# A minibinder against a Kickxellaceae single-stranded DNA-binding protein

The surface covered by this binder was an exposed strand of a single-stranded DNA-binding protein from Kickxellaceae, together with a nearby helix and adjoining loops. It presented a mixture of aromatic, aliphatic and polar side chains, which the 71-residue binder met mainly with its own strands.

Target sequence: MGNVGNDPEEVTFNSGKKIVTFPLATSRRYKDPEGNIVEQTYWHKIRIGGQIADSALNIVKKGCLVQVEGSIRYDNFTNKDGIDVHRTSIVADKYQIHAFAKRKENNSEEQAGAAEE

Starting binder: DSYYARLRIYFFPTKDEDGNEIYVLIINIEDKDGNFYSFTIYFDKDGKPFLAVTFSQDKDGNASVKEYNLQ

All structures and binding outcomes described here were computed, and none was measured. Each round altered the running best, which at first was the starting binder.

## Round 1: D60N

The D60N variant was predicted to bind about as well as the running best. In a binder loop, aspartate and asparagine alike only grazed the target's Gln51, which suggests that the charge mattered little. Asp60 stayed.

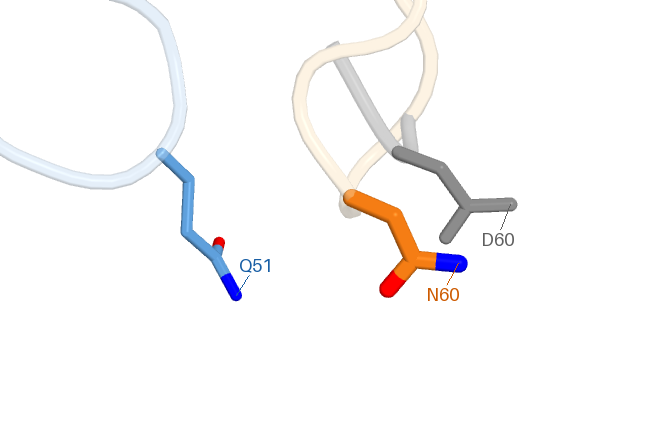
D60N beside the target's Gln51, with the old side chain gray, the new one orange and target residues blue. Only one of the repeated predictions is pictured each time, with dashes for its possible hydrogen bonds; the text follows the consensus of the predictions, so the two can differ.

## Round 2: Q57M

Introducing Q57M raised the predicted affinity. In the binder's fourth strand, Gln57 had rested against the target's Ile52 and hydrogen-bonded to its Ser55. Methionine gave up that bond, kept Ile52 and reached the target's Tyr95 as the binder repositioned. A flexible nonpolar chain probably suited the space between these hydrophobic neighbours. This variant became the running best.

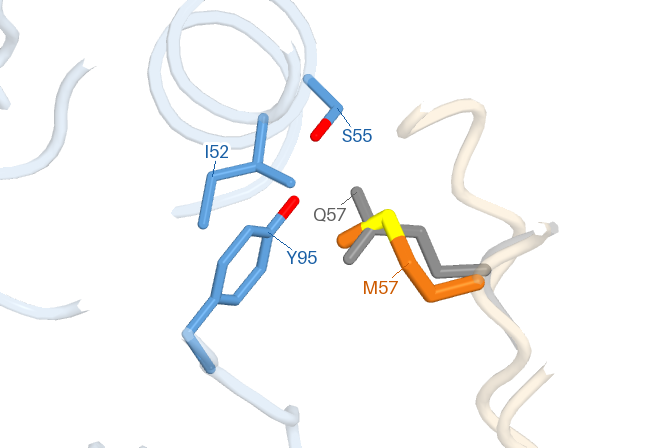
Q57M with the target's Ile52, Ser55 and Tyr95.

## Round 3: F55P

For F55P, the prediction was a steep fall in binding. Phe55, also in the binder's fourth strand, had lain across the target's Tyr95, Gln96 and Ile97. With proline, no reliable complex could be modelled. Proline removes the aromatic ring and lacks the backbone NH used in strand pairing, and either loss could have hurt. Phe55 was retained.

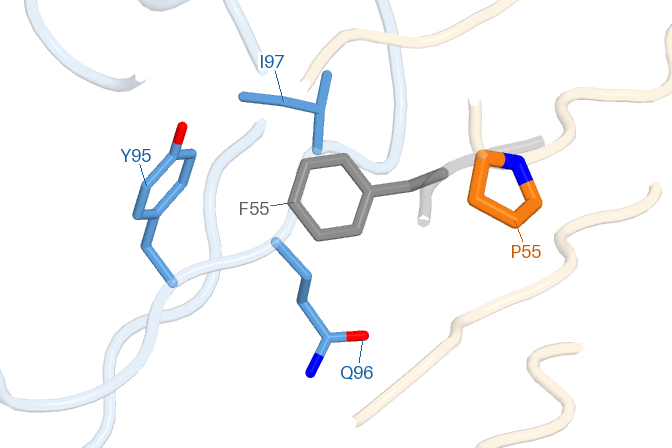
F55P overlaid on the earlier complex, with the target's Tyr95, Gln96 and Ile97.

## Round 4: A63L and V65I

With A63L and V65I, predicted binding went down. Both enlarged side chains in the binder's fifth strand. Leu63 pressed against the target's Ser55, which alanine had only brushed, and Ile65 added the target's Ile59 to valine's contacts with Ile97 and Phe100. However, the binder moved, and its Gly61 lost a backbone hydrogen bond to that serine. The combined bulk may have been excessive, and neither change was kept.

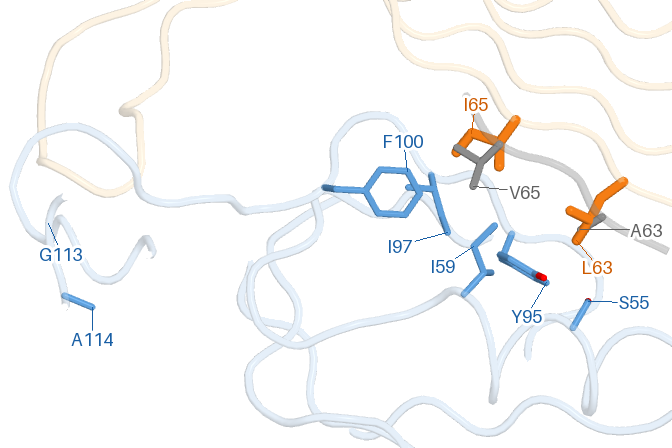
A63L and V65I among the target's Ser55, Ile59, Tyr95, Ile97 and Phe100.

## Round 5: M57Y

Here M57Y lowered predicted binding. The binder's methionine had nestled against the target's Ile52 and Tyr95, whereas tyrosine lost Ile52 and only skimmed Lys94 and Tyr95. A rigid ring apparently could not follow the same path as the flexible chain, so Met57 stayed.

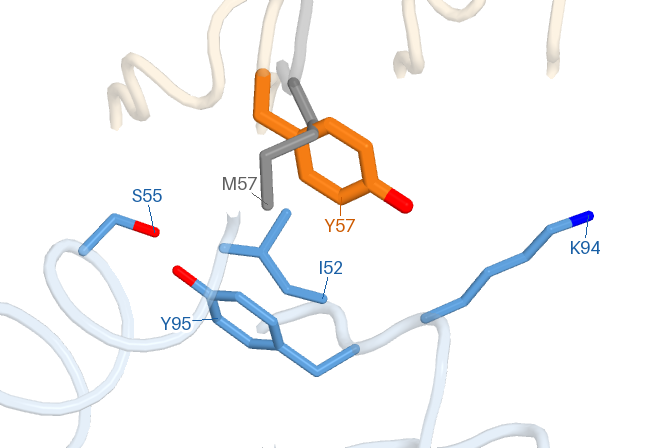
M57Y with the target's Ile52, Ser55, Lys94 and Tyr95.

## Round 6: F55Y

Predicted binding by the F55Y variant trailed that of the running best. Tyrosine preserved the ring's contacts with the target's Tyr95, Gln96 and Ile97 and added a hydrogen bond to the Tyr95 backbone. Nearby, the binder's Asn28 and Ser38 lost their bonds to Gln96, although other bonds formed. Accommodating the hydroxyl may have cost more than it returned, and Phe55 remained.

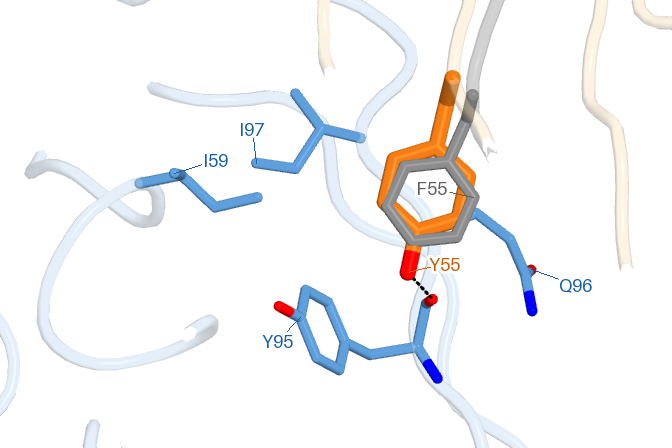
F55Y with the target's Ile59, Tyr95, Gln96 and Ile97.

## Round 7: F55I

The F55I variant was predicted to be a far weaker binder than the running best, and it yielded no dependable arrangement on the target. Isoleucine is hydrophobic and favors strands, yet it did not replace the binder's ring over the target's Tyr95 to Ile97. Taken with proline and tyrosine, this suggested a need for a flat, wholly nonpolar side chain. Phe55 was kept.

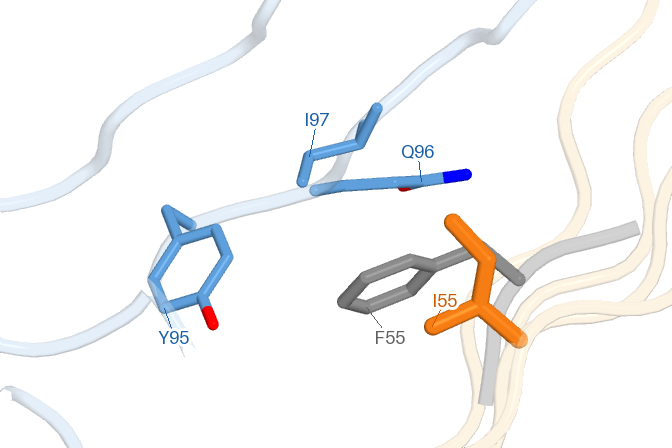
F55I superimposed on the earlier complex, with the target's Tyr95, Gln96 and Ile97.

## Round 8: R8N and T40N

Introducing R8N and T40N reduced the modelled affinity. In the binder's first strand, Asn8 lost arginine's marginal contact with the target's Glu69. In the third, Asn40 touched and hydrogen-bonded to the target's His98 just as threonine had. The binder's Ser38 lost its bond to the target's Gln96, while Arg6 gained a salt bridge to Glu69. These exchanges did not clearly explain the decline, and the pair was dropped.

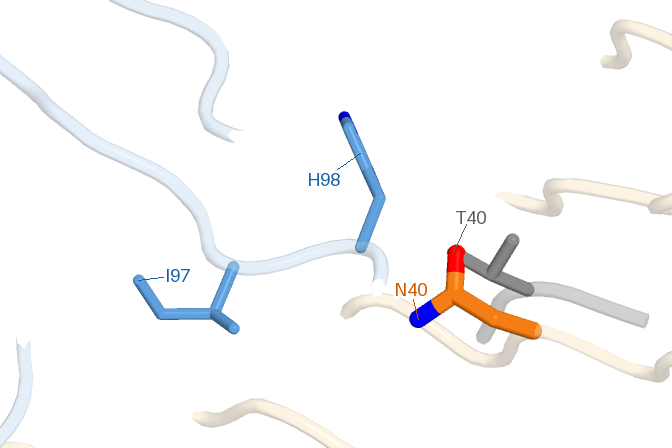
T40N with the target's Ile97 and His98.

## Round 9: K15D

For K15D, the forecast was essentially flat. The binder's Lys15, in the first strand, had made only glancing contact with the target's Arg29, and aspartate formed a salt bridge with it. If exposed to water, such a pair may gain little over the hydration it replaces. The change was not adopted.

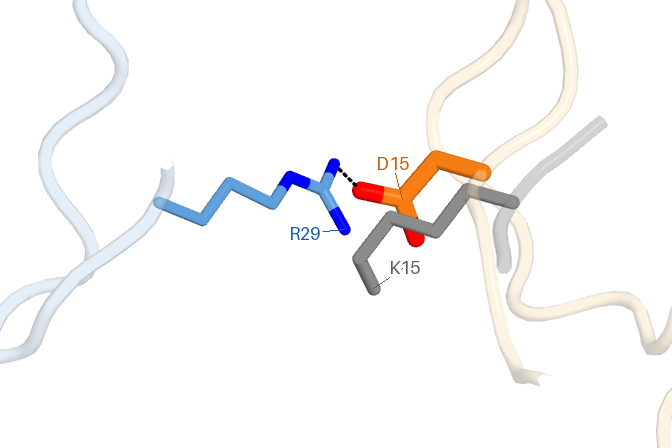
K15D beside the target's Arg29.

## Round 10: E30R

With E30R, predicted binding stayed about where it was. Glu30, in the binder's second strand, had formed a salt bridge with the target's Lys94. Arginine put a like charge there instead, and the binder settled differently. Tolerance of this reversal implied that the bridge contributed little. Glu30 remained.

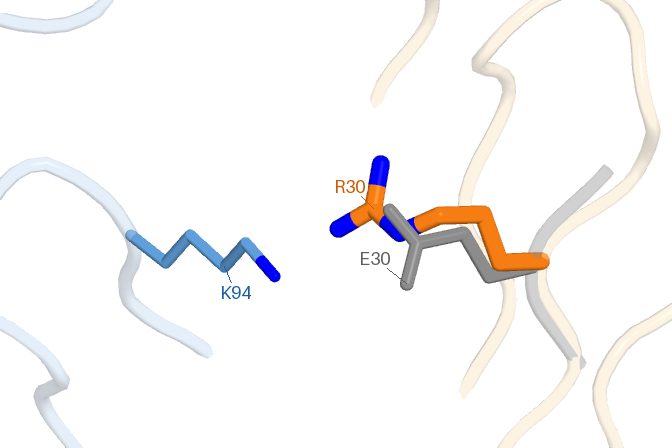
E30R beside the target's Lys94, with the old binder overlaid on the new complex.

## Round 11: A63S and E67D

Here A63S and E67D lowered the computed binding. Replacing a lightly engaged alanine, the binder's Ser63 hydrogen-bonded to the target's Tyr95 and the backbone of Ala112. Asp67 kept glutamate's contact with the target's Phe100 and added Asn107 and Ser108, pairing with the latter's backbone. The binder moved, and its Ser38 lost the bond to the target's Gln96. The new bonds along the target's tail may not have repaid this rearrangement, and both changes were discarded.

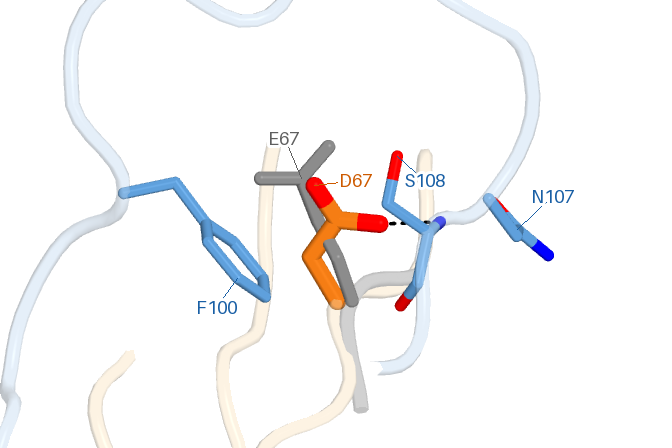
E67D with the target's Phe100, Asn107 and Ser108, with the old binder overlaid on the new complex.

## Round 12: I26H

Predicted binding by the I26H variant fell far short of the running best. Ile26, in the binder's second strand, had supplied a nonpolar surface against the target's His98. Histidine left the complex without a credible model, perhaps because a polar ring fitted this spot poorly or unsettled the strand. Ile26 was retained.

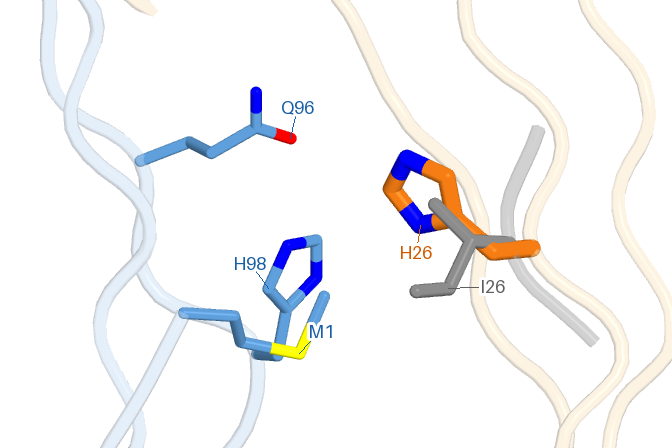
I26H overlaid on the earlier complex, with the target's Met1, Gln96 and His98.

## Round 13: E67L and Y68R

The variant carrying E67L and Y68R was predicted to be weaker than the running best. The binder's Leu67 still leaned on the target's Phe100 and gained backbone pairing with Ser108. Arg68 brushed the target's Asn107, where tyrosine had held no lasting contact. As in round 11, the binder moved and its Ser38 lost the bond to the target's Gln96, a possible reason for the decline. Neither change was kept.

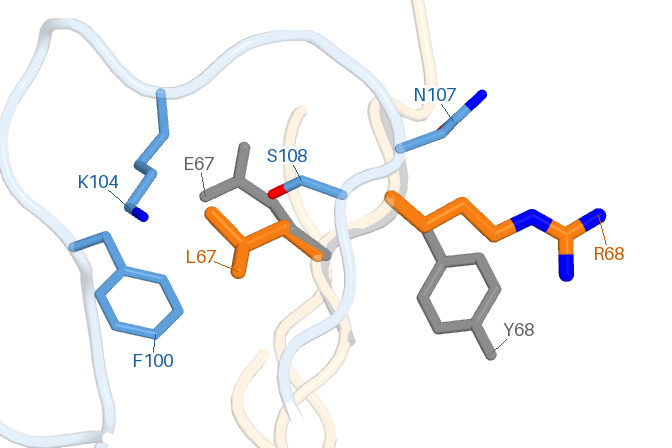
E67L and Y68R with the target's Phe100, Lys104, Asn107 and Ser108, with the old binder overlaid on the new complex.

## Round 14: E30W, A63N and K66N

Introducing E30W, A63N and K66N sharply lowered the predicted affinity, and the binder found no well-defined placement. Previously its Glu30 had paired with the target's Lys94, Ala63 had lightly touched Ser55, Ile59 and Tyr95, and Lys66 had grazed Phe100 and Glu117. Since arginine was tolerated at position 30, losing the salt bridge seemed an insufficient explanation. Added bulk or weakened strands were possible causes, and all three changes were dropped.

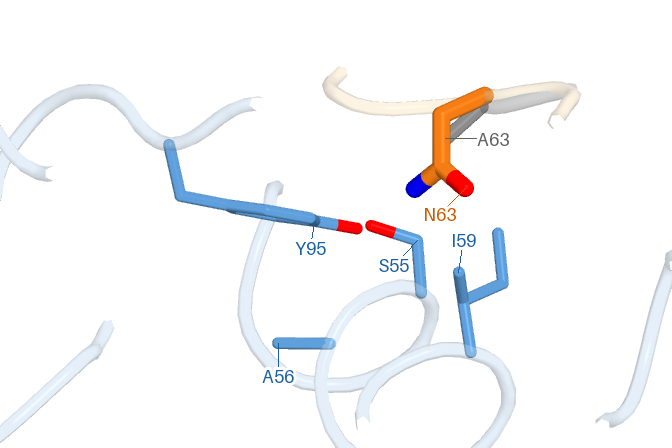
A63N superimposed on the earlier complex, with the target's Ser55, Ala56, Ile59 and Tyr95.

## Round 15: K15R and Y42I

For K15R and Y42I, the prediction was a rise in binding. The binder's Arg15 came close to the target's like-charged Arg29. In the third strand, Ile42 gave up tyrosine's hydrogen bond to the target's His98 backbone and only skimmed His98 and Ala99. Neither explains a gain, but elsewhere the binder's Glu17 bonded to the target's Lys102 backbone, Ile26 met Met1, and Phe36 met Lys94. The benefit may have been indirect, and the pair entered the running best together.

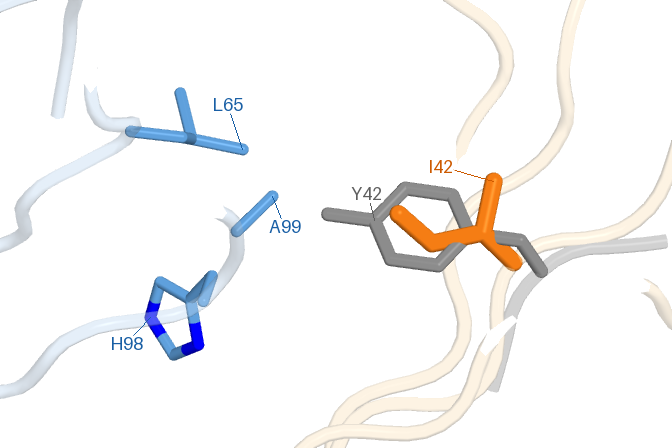
Y42I with the target's Leu65, His98 and Ala99.

## Round 16: I42F, V65A and E67Q

With I42F, V65A and E67Q, predicted binding went up. The binder's Phe42 lay against the target's Leu65, His98 and Ala99, a patch isoleucine had hardly reached. Ala65 surrendered valine's contacts with the target's Ile59 and Ile97, kept Phe100 and paired with the Glu110 backbone. Gln67 still rested on Phe100, now also bonding to its backbone and pairing with the target's Ser108. Fuller nonpolar contact and strand pairing plausibly helped, though no single change could be credited. All three were carried forward.

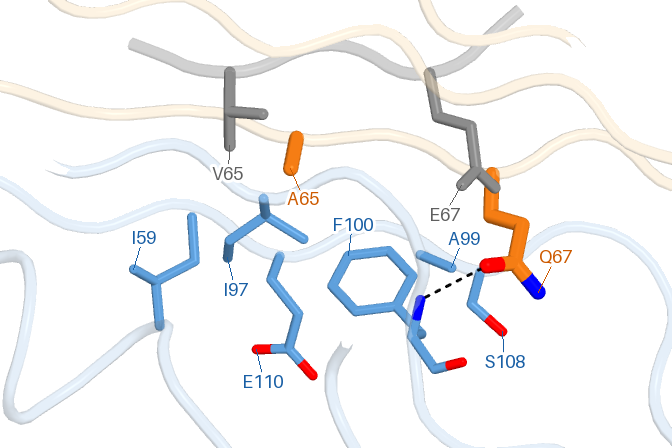
V65A and E67Q with the target's Ile59, Ile97, Ala99, Phe100, Ser108 and Glu110.

## Round 17: N69D

Here N69D kept predicted binding roughly steady. Near the end of the binder's fifth strand, Asn69 had made a backbone hydrogen bond to the target's Asn107, whereas aspartate made no persistent contact. That peripheral bond appeared dispensable, and Asn69 stayed.

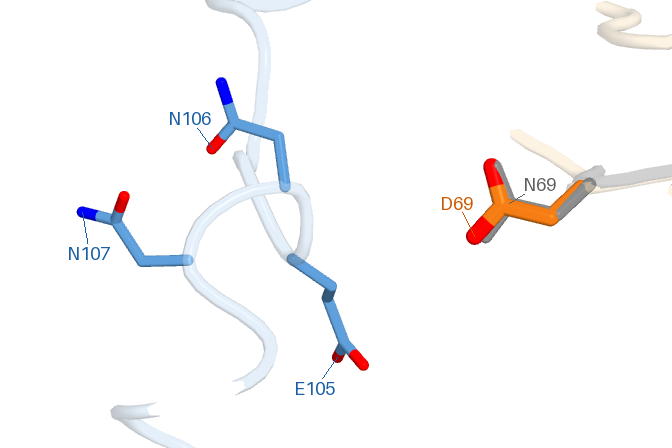
N69D with the target's Glu105, Asn106 and Asn107.

## Round 18: T40Q, N62Y and A65H

Predicted binding by the variant with T40Q, N62Y and A65H lagged far behind the running best, and no trustworthy complex emerged. The binder's Thr40 had held the target's His98, Asn62 had engaged Gly113 and the Ala114 backbone, and Ala65 had sat against Phe100 while pairing with Glu110. Every replacement was larger, so crowding was plausible, but its source could not be singled out. None was kept.

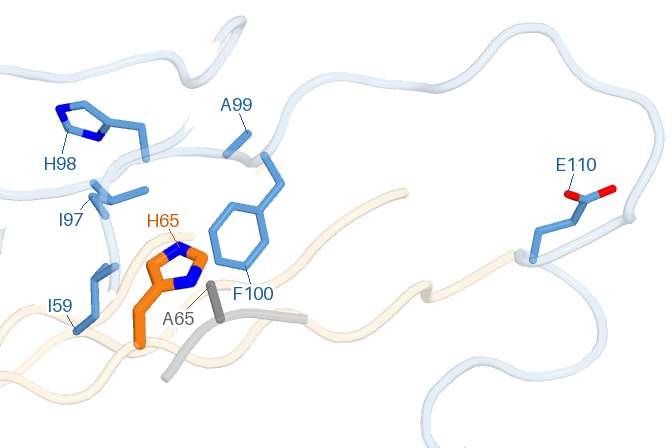
A65H with the target's Ile59, Ile97, His98, Ala99, Phe100 and Glu110.

## Round 19: S38N, T40V and N69L

The variant with S38N, T40V and N69L was predicted to bind much more weakly than the running best. The binder's Asn38 still touched the target's Gln96 but traded serine's hydrogen bond to it for one to the Ile97 backbone. Val40 touched the target's His98 without threonine's hydrogen bond, and Leu69 lost the bond to Asn107, merely grazing Gln111. The binder's Phe42 also lost the target's Leu65 and His98. Given round 17, disruption around His98 seemed the likelier cause, and the changes were discarded.

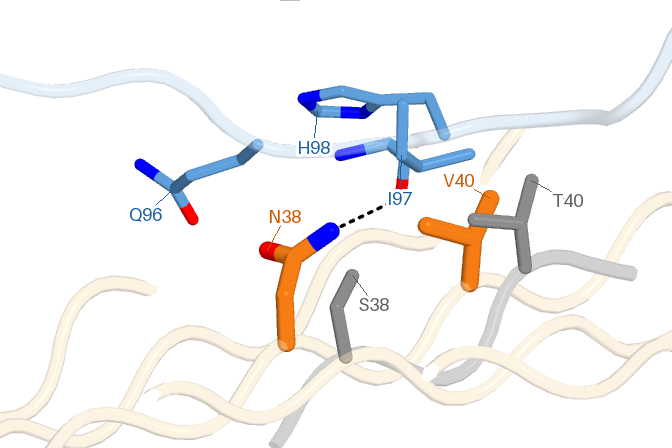
S38N and T40V with the target's Gln96, Ile97 and His98.

## The final design

The best design overall came from round 16 and differed from the start by K15R, Y42F, Q57M, V65A and E67Q. It was predicted to bind far better than the starting binder, with a confidently modelled interface.

Final binder: DSYYARLRIYFFPTRDEDGNEIYVLIINIEDKDGNFYSFTIFFDKDGKPFLAVTFSMDKDGNASAKQYNLQ

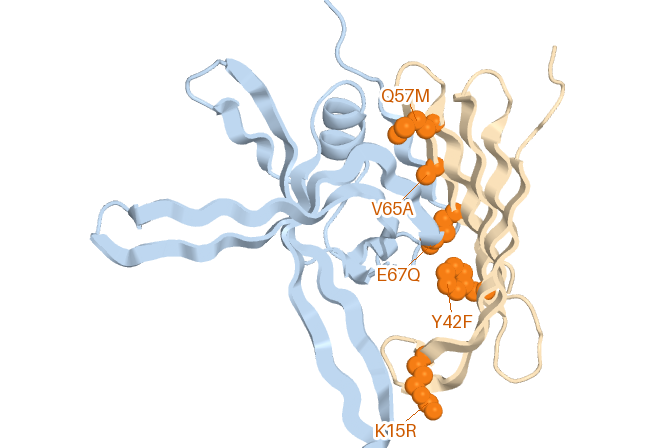
The final complex, with the target pale blue, the binder pale orange and side chains that differ from the start as orange spheres.

## What this target wants from a binder

The predictions favor nonpolar cover for the target's strand from Tyr95 to Ala99. On the binder, that means phenylalanine at 55 over Tyr95 to Ile97, isoleucine at 26 against His98, and flexible methionine at 57 between Ile52 and Tyr95. Small hydroxyl side chains at binder positions 38 and 40 appear suited to bonding with the target's Gln96 and His98.

With support only from combined changes, they also favor binder phenylalanine at 42, alanine at 65 and glutamine at 67, with the fifth strand lying against the target's Phe100 and pairing with its backbone from Ser108 to Ala112.

They disfavor proline, isoleucine or tyrosine at binder position 55, tyrosine at 57 and histidine at 26, and probably added bulk at 63 and 65. Charge changes at binder positions 15, 30, 60 and 69 made little predicted difference on their own. Extra hydrogen bonds did not guarantee stronger predicted binding, particularly when they came at the expense of contacts with the target's Gln96 and His98.